Antibody replacements at the surface of a HicB-like antitoxin

The target is a HicB-like antitoxin domain-containing protein from Candidatus Diapherotrites.

Target sequence: MNYSILVYKDEDNVFIAECVELQGCISQGYTKDEALLNIKDAIKGYLESLDKHPEEKTNLIFRQTIGLIPVTV

Starting antibody Fv, numbered sequentially along each chain: VH: EVQLVQSGAEVKKPGDSLKISCKGSGYFSKIHAIGWVRQKPGKGLEWMGIIFFHDSETRYSPSSLGQVSISVDKSISTAYLQWSSLKASDTAMYYCARARNLWGQQRGKSPLRYWGQGTLVTVSS VL: QSVLTQPPSVSAAPGQKVTISCSGSNSNIGSNYVSWYQQLPETAPKLLIYENYRRRSGIPDRFSGSKSGTSATLGITGLQTGDEADYYCGTYDSSLDASVFGTGTKVTVL

All structures and changes in binding described here are computed, not measured.

1. Does VL Glu51→Gly improve or worsen predicted binding? It improves it. This CDR-L2 glutamate only grazes target Gln28 and Tyr30, and glycine adds no contact itself. However, VL Tyr33 now packs against target Tyr30 and hydrogen-bonds to Glu34, while VL Ser57 bonds to the target's Glu11 backbone. Removing the acidic side chain may let these neighbours settle against an acidic surface. This design becomes the reference.

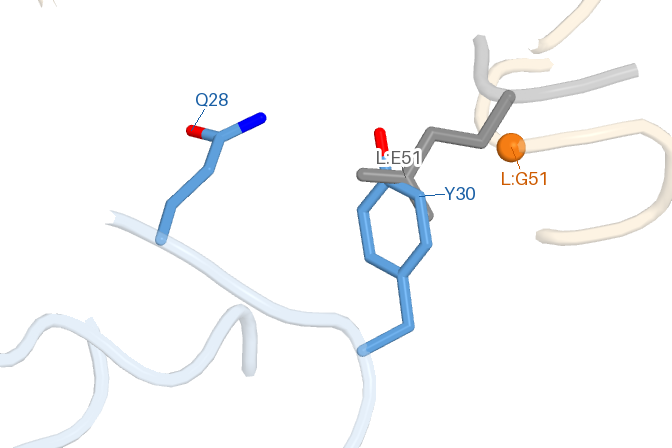
VL Glu51→Gly near target Gln28 and Tyr30, with the old side chain gray, the new one orange and target residues blue. Only one of the repeated predictions is pictured each time, with dashes for its possible hydrogen bonds; the discussion ignores those that don't recur across predictions.

2. Would VH His54→Phe favour or disfavour binding in the model? It does neither. Histidine in CDR-H2 rests on target Tyr46, and phenylalanine also reaches Leu50 and Glu56. A nonpolar ring seems suited to Tyr46 and Leu50, but the wider contact brings no clear gain, so the reference stays.

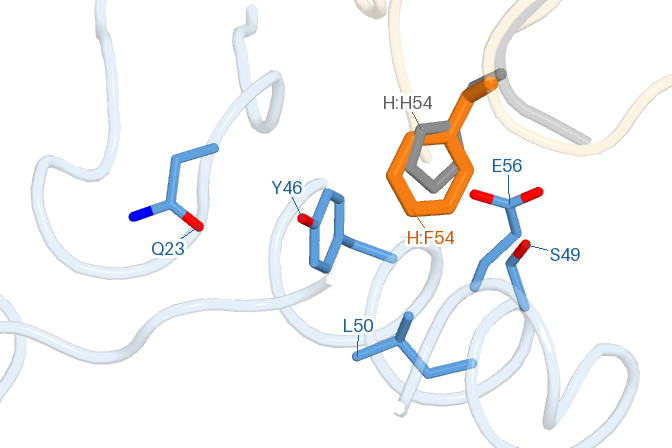
VH His54→Phe beside target Tyr46, Leu50 and Glu56.

3. Say we combine VH His54→Phe with VH Asp55→Ala: is a gain, a loss or no real change predicted? A gain. Phe54 covers target Tyr46, Ser49, Leu50 and Glu56. Alanine gives up aspartate's hydrogen bond to target Ser49, keeps touching His53 and bonds through its backbone to Glu56. Since Phe54 alone is neutral, alanine makes the difference in this pairing, perhaps by removing a negative charge near target Glu56. Both enter the reference.

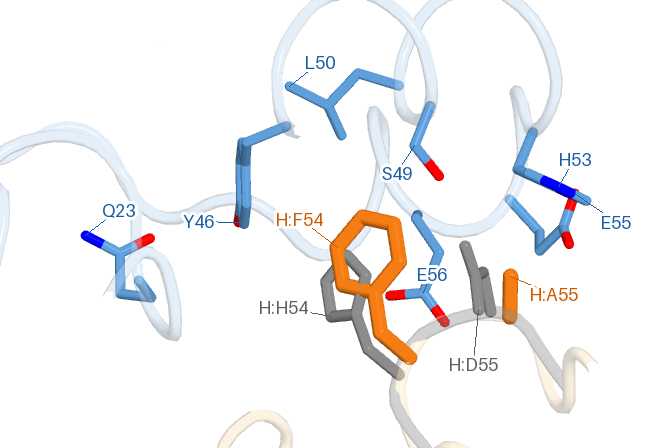
VH His54→Phe and Asp55→Ala beside target Tyr46, Ser49, Leu50, His53 and Glu56.

4. In what direction, if any, would VH Ala55→Val, VH Leu102→Phe and VL Tyr50→Leu move computed binding? It stays put. In CDR-H3, Phe102 adds target Ile16 to leucine's contacts with Ile26, Ser27 and Gln28. But Val55 loses the backbone bond to target Glu56, and framework Leu50 gives up tyrosine's hydrogen bond and packing at target Asp12. Gains and losses may cancel, and none of the three is kept.

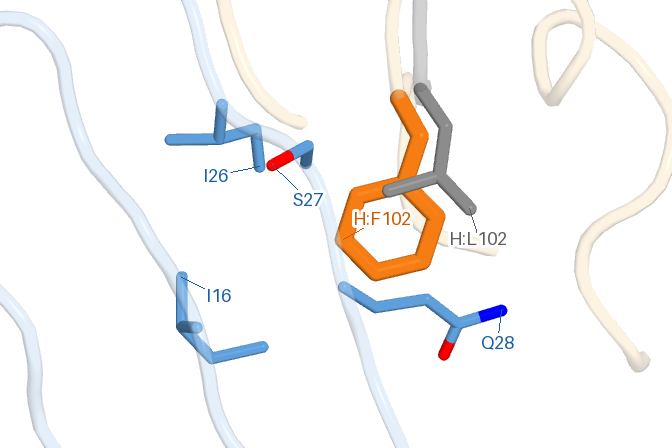
VH Leu102→Phe beside target Ile16, Ile26, Ser27 and Gln28.

5. Which way does VL Tyr53→Asn shift predicted affinity? Neither way; it is likely unchanged. Although the position belongs to CDR-L2, neither side chain makes lasting contact with the target. The reference stands.

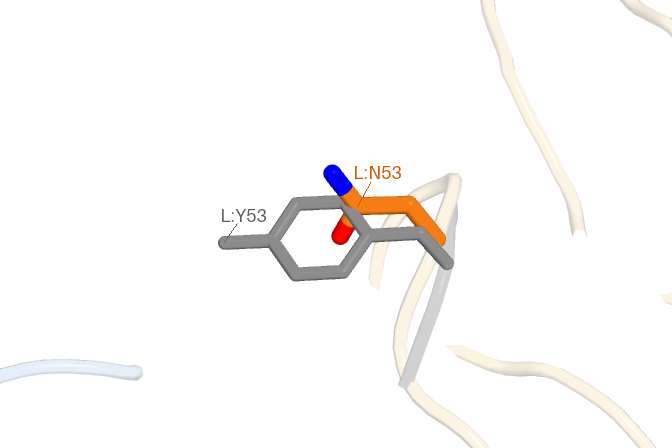
VL Tyr53→Asn, with no target residue close enough to draw.

6. What does VH Tyr114→Phe do to the modelled strength of the complex? Nothing notable. Removing this CDR-H3 hydroxyl ends a hydrogen bond to target Glu11, and VL Ser57 also loses bonds to Glu11 and Asp12. These bonds appear to contribute little, possibly because water can replace them. Tyrosine stays.

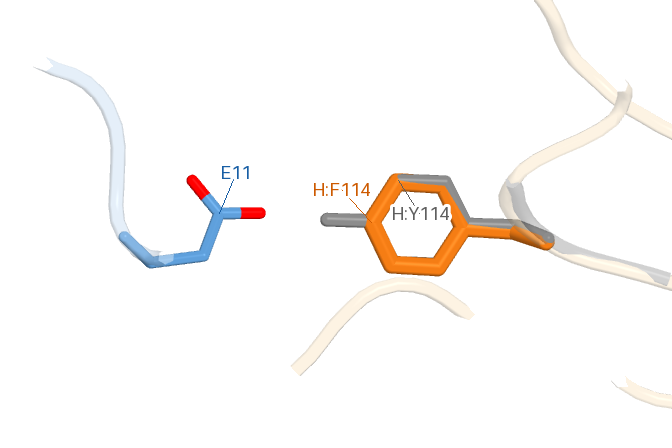
VH Tyr114→Phe near target Glu11.

7. Can you tell whether VH Ile31→Leu with VH Tyr114→Arg improves or worsens predicted binding? Neither; the pair looks neutral. Leucine in CDR-H1 sits against target Gly24 and Ile26, just as isoleucine does. Arginine loses tyrosine's hydrogen bond and only brushes target Glu11, despite their opposite charges. The reference is unchanged.

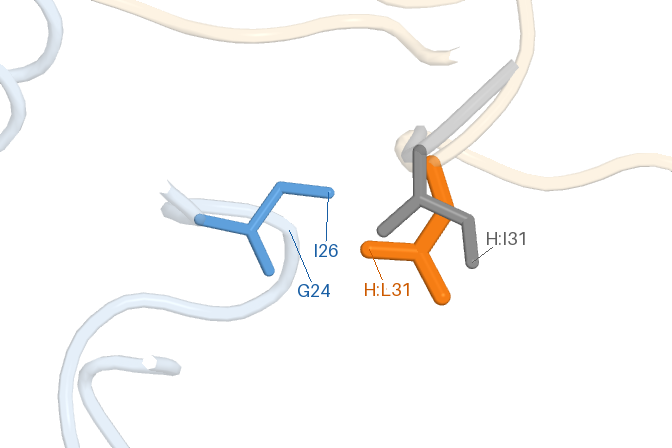
VH Ile31→Leu beside target Gly24 and Ile26.

8. Do VH Asn101→Pro, Trp103→Ile and Gln106→Asn, all in CDR-H3, favour or disfavour computed binding? They strongly disfavour it. Trp103 lies against target Cys25, Ala42, Gly45, Tyr46 and Ser49, and hydrogen-bonds to the backbones of Gly24 and Ile26. Isoleucine keeps only the packing with Ala42, Gly45 and Tyr46. The shorter Asn106 loses glutamine's bond to the target's Gln28 backbone. Proline gains contact with target Ile26, but VH Ile31 and Leu102 lose theirs. Losing tryptophan is a plausible cause, though it is not isolated. The set is dropped.

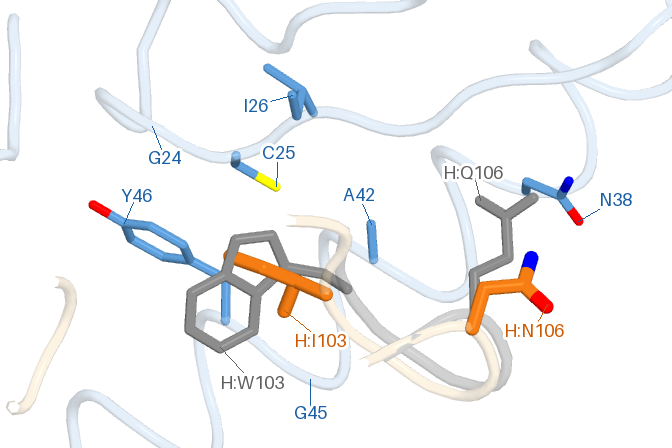
VH Trp103→Ile and Gln106→Asn near target Gly24, Ile26, Asn38, Ala42 and Tyr46.

9. Say we introduce VH Ile31→Lys, Asn101→Ala and Gln105→Asn: gain, loss or no real change in predicted binding? Gain. Lysine's hydrocarbon stem preserves packing with target Ile26, while its charged tip forms a salt bridge with Glu18. Ala101, like asparagine, hardly meets the target. Asn105 keeps the backbone bond to target Asp41 and now packs against it too. The salt bridge is an appealing explanation, but the credit belongs to the set, which joins the reference.

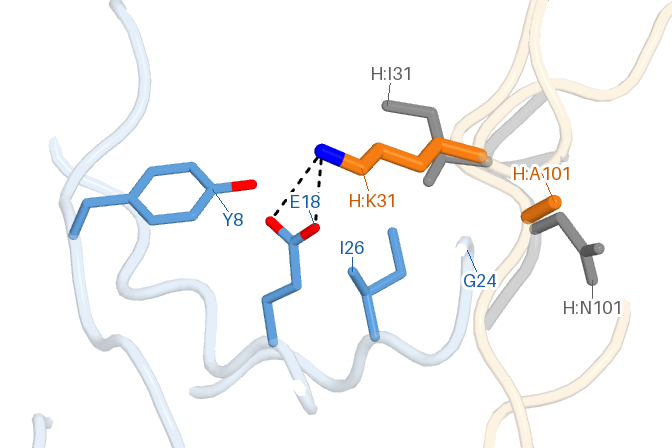
VH Ile31→Lys and Asn101→Ala near target Glu18, Gly24 and Ile26.

10. Where would VH Ala55→Thr, VH Ala101→Tyr and VL Tyr33→Leu move modelled binding, if anywhere? Sharply downward. Threonine loses alanine's packing with target His53 and its backbone bond to Glu56, and VH Lys30 loses a salt bridge to that glutamate. Tyr101 adds bulk without gaining contact. In CDR-L1, Leu33 still meets target Tyr30 but cannot hydrogen-bond to Glu34. The cost may be spread over several sites, and the reference holds.

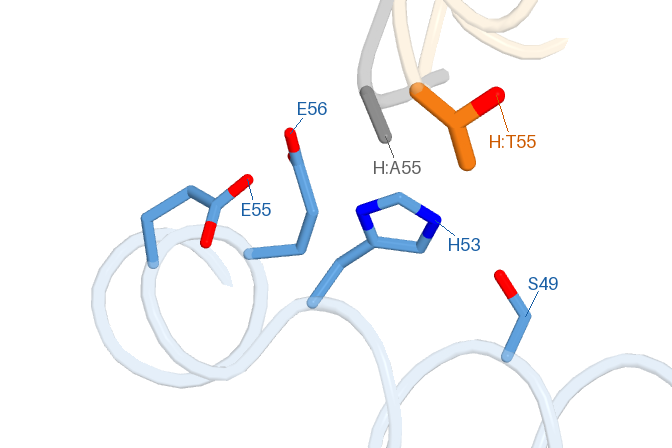
VH Ala55→Thr near target Ser49, His53 and Glu56.

11. In which direction do VH Gly104→Tyr and VL Tyr33→Phe shift predicted affinity? Downward. Tyr104 packs against target Asp41, which glycine only skims, but its neighbours suffer: VH Trp103 loses its backbone bond to target Ile26, and VH Asn105 lets go of Asp41. A side chain here may distort the loop. Phe33 also loses tyrosine's contacts with target Tyr30 and Glu34, so either replacement could be responsible. Neither is kept.

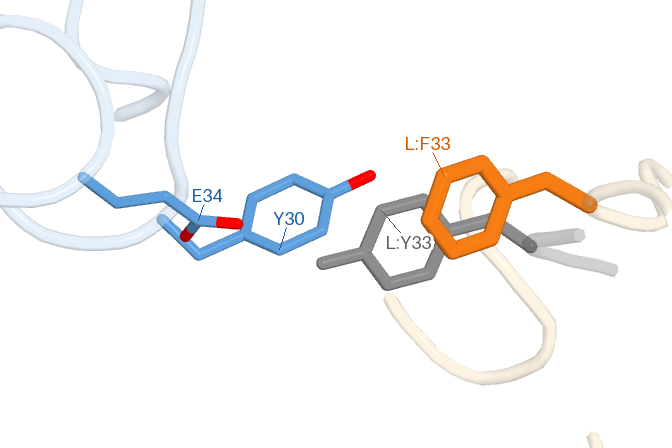
VL Tyr33→Phe near target Tyr30 and Glu34.

12. What does VL Ser94→Asp do to the computed strength of the complex? Nothing of note. Neither residue at this CDR-L3 position steadily touches the target, so the added charge probably faces solvent. The reference keeps serine.

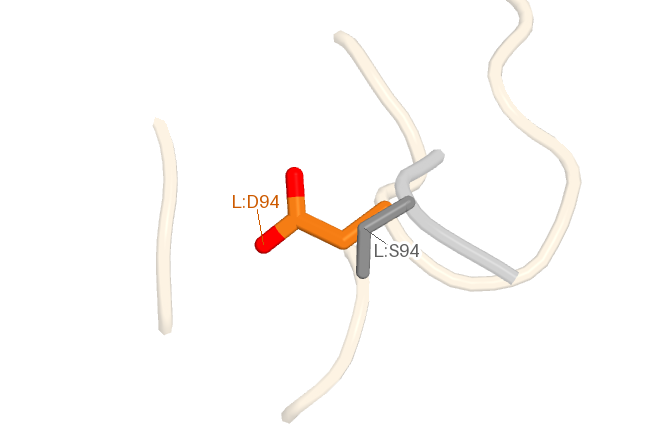
VL Ser94→Asp, with no target residue near enough to show.

13. Does VH Phe54→Ser improve or worsen predicted binding? It worsens it. Serine loses all of the ring's packing with target Tyr46, Leu50 and Glu56. Nearby, VH Ala55 releases target His53 and Glu56, and VH Lys30 loses its salt bridge. With histidine and phenylalanine comparable in round 2, this suggests that a ring here supports the surrounding contacts. Phe54 stays.

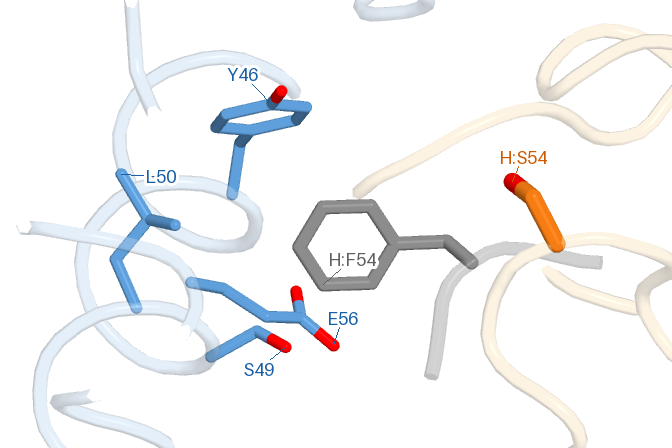
VH Phe54→Ser near target Tyr46, Ser49, Leu50 and Glu56.

14. Would VH Gly104→Glu with VH Asn105→Lys favour or disfavour binding in the model? The pair disfavours it. Glutamate packs against target Asp41 and Gly45 but brings its negative charge close to Asp41 and Glu48. Lys105 keeps the backbone bond to target Asp41, yet loses the packing and forms no salt bridge. As in round 11, VH Trp103 loses its backbone bond to target Ile26, suggesting that the loop needs glycine's small size or flexibility. The reference stands.

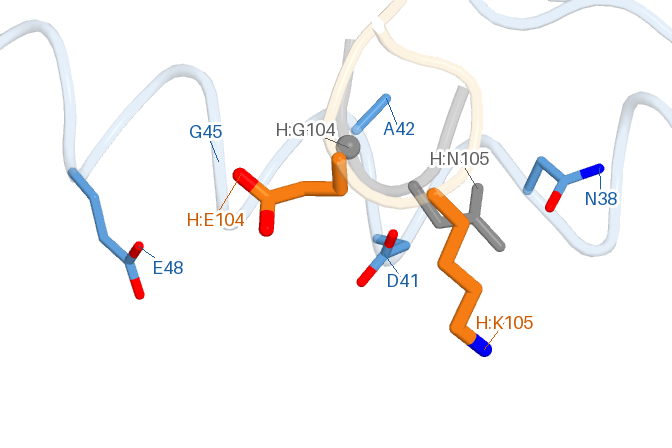
VH Gly104→Glu and Asn105→Lys near target Asp41, Gly45 and Glu48.

15. Say we make VH Arg100→Tyr, Asn105→Thr and Tyr114→Arg: is the prediction a gain, a loss or no real change? No real change. Tyr100 trades arginine's salt bridge with target Asp10 for a hydrogen bond and loses the bond to Gln28, while still covering Ile16 and Ile26. Thr105 adds a hydrogen bond to target Asp41, and Arg114 this time forms a salt bridge with Glu11. These exchanges seem to balance, and none is carried forward.

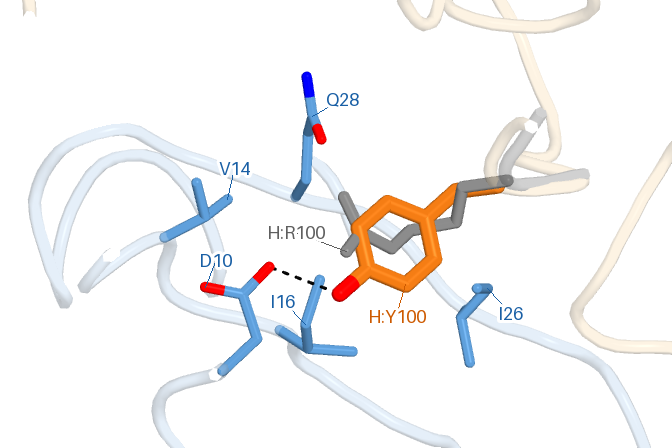
VH Arg100→Tyr beside target Asp10, Ile16, Ile26 and Gln28.

16. In what direction, if any, would VH Ala101→Pro, Trp103→Leu and Gln106→Asn move predicted binding? Far downward. Leucine retains only target Ala42 and Tyr46 among tryptophan's partners and loses both hydrogen bonds. Asn106 again misses the target's Gln28 backbone, and Pro101 meets target Ile26 while VH Leu102 loses it. An aliphatic side chain seems a poor substitute for the broad indole ring, although proline and asparagine accompany it here as in round 8. The set is dropped.

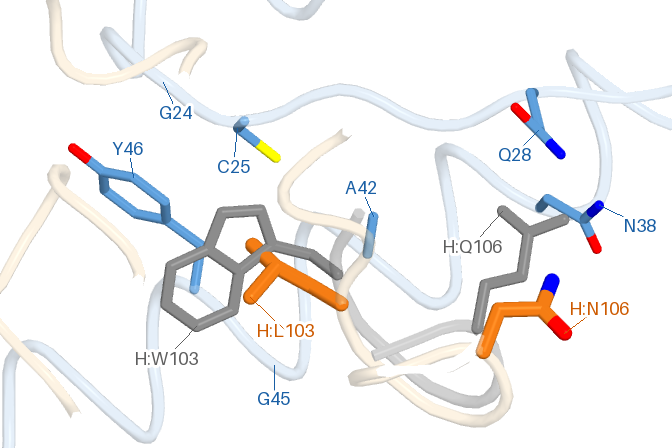
VH Trp103→Leu and Gln106→Asn near target Gly24, Gln28, Asn38, Ala42 and Tyr46.

The best design is the reference from round 9, predicted to bind far better than the start. It carries VL Glu51→Gly and VH Ile31→Lys, His54→Phe, Asp55→Ala, Asn101→Ala and Gln105→Asn.

Final sequences: VH: EVQLVQSGAEVKKPGDSLKISCKGSGYFSKKHAIGWVRQKPGKGLEWMGIIFFFASETRYSPSSLGQVSISVDKSISTAYLQWSSLKASDTAMYYCARARALWGNQRGKSPLRYWGQGTLVTVSS VL: QSVLTQPPSVSAAPGQKVTISCSGSNSNIGSNYVSWYQQLPETAPKLLIYGNYRRRSGIPDRFSGSKSGTSATLGITGLQTGDEADYYCGTYDSSLDASVFGTGTKVTVL

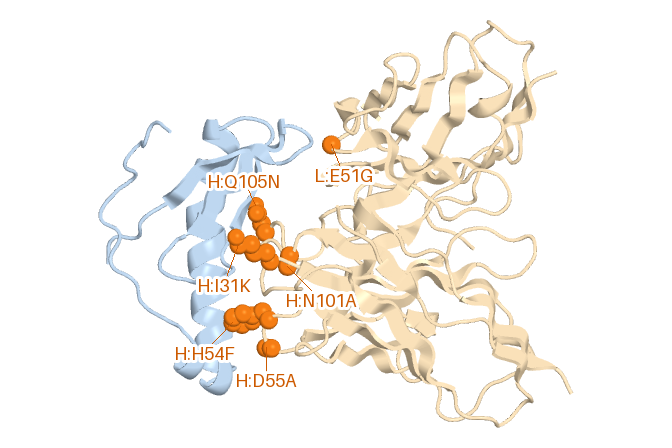
The final complex, with the target pale blue, the binder pale orange and side chains that differ from the start as orange spheres.

The predictions favour an interface centred on CDR-H3: tryptophan at VH 103 between the target's Gly24–Ile26 stretch and its Ala42–Ser49 helix, glycine at VH 104, and glutamine at VH 106 reaching the target's Gln28 backbone. VH Arg100 and Leu102 cover target Ile26, and aromatic alternatives appear tolerable there. In CDR-H2, they favour a ring at VH 54 against target Tyr46 and Leu50, with a small, uncharged alanine beside it. Around the edge, they favour lysine at VH 31 facing target Glu18, and glycine at VL 51 with VL Tyr33 reaching target Tyr30 and Glu34. Apart from VL 51 and VH 54 and 55, these preferences rest on contacts and combined replacements.

The predictions argue against serine at VH 54, bulk at VH 104, acidic side chains facing the target's own acids, and trading VH Trp103 for an aliphatic residue alongside Pro101 and Asn106. The replacements tried at VL 53, VL 94 and VH 114 offer little predicted benefit.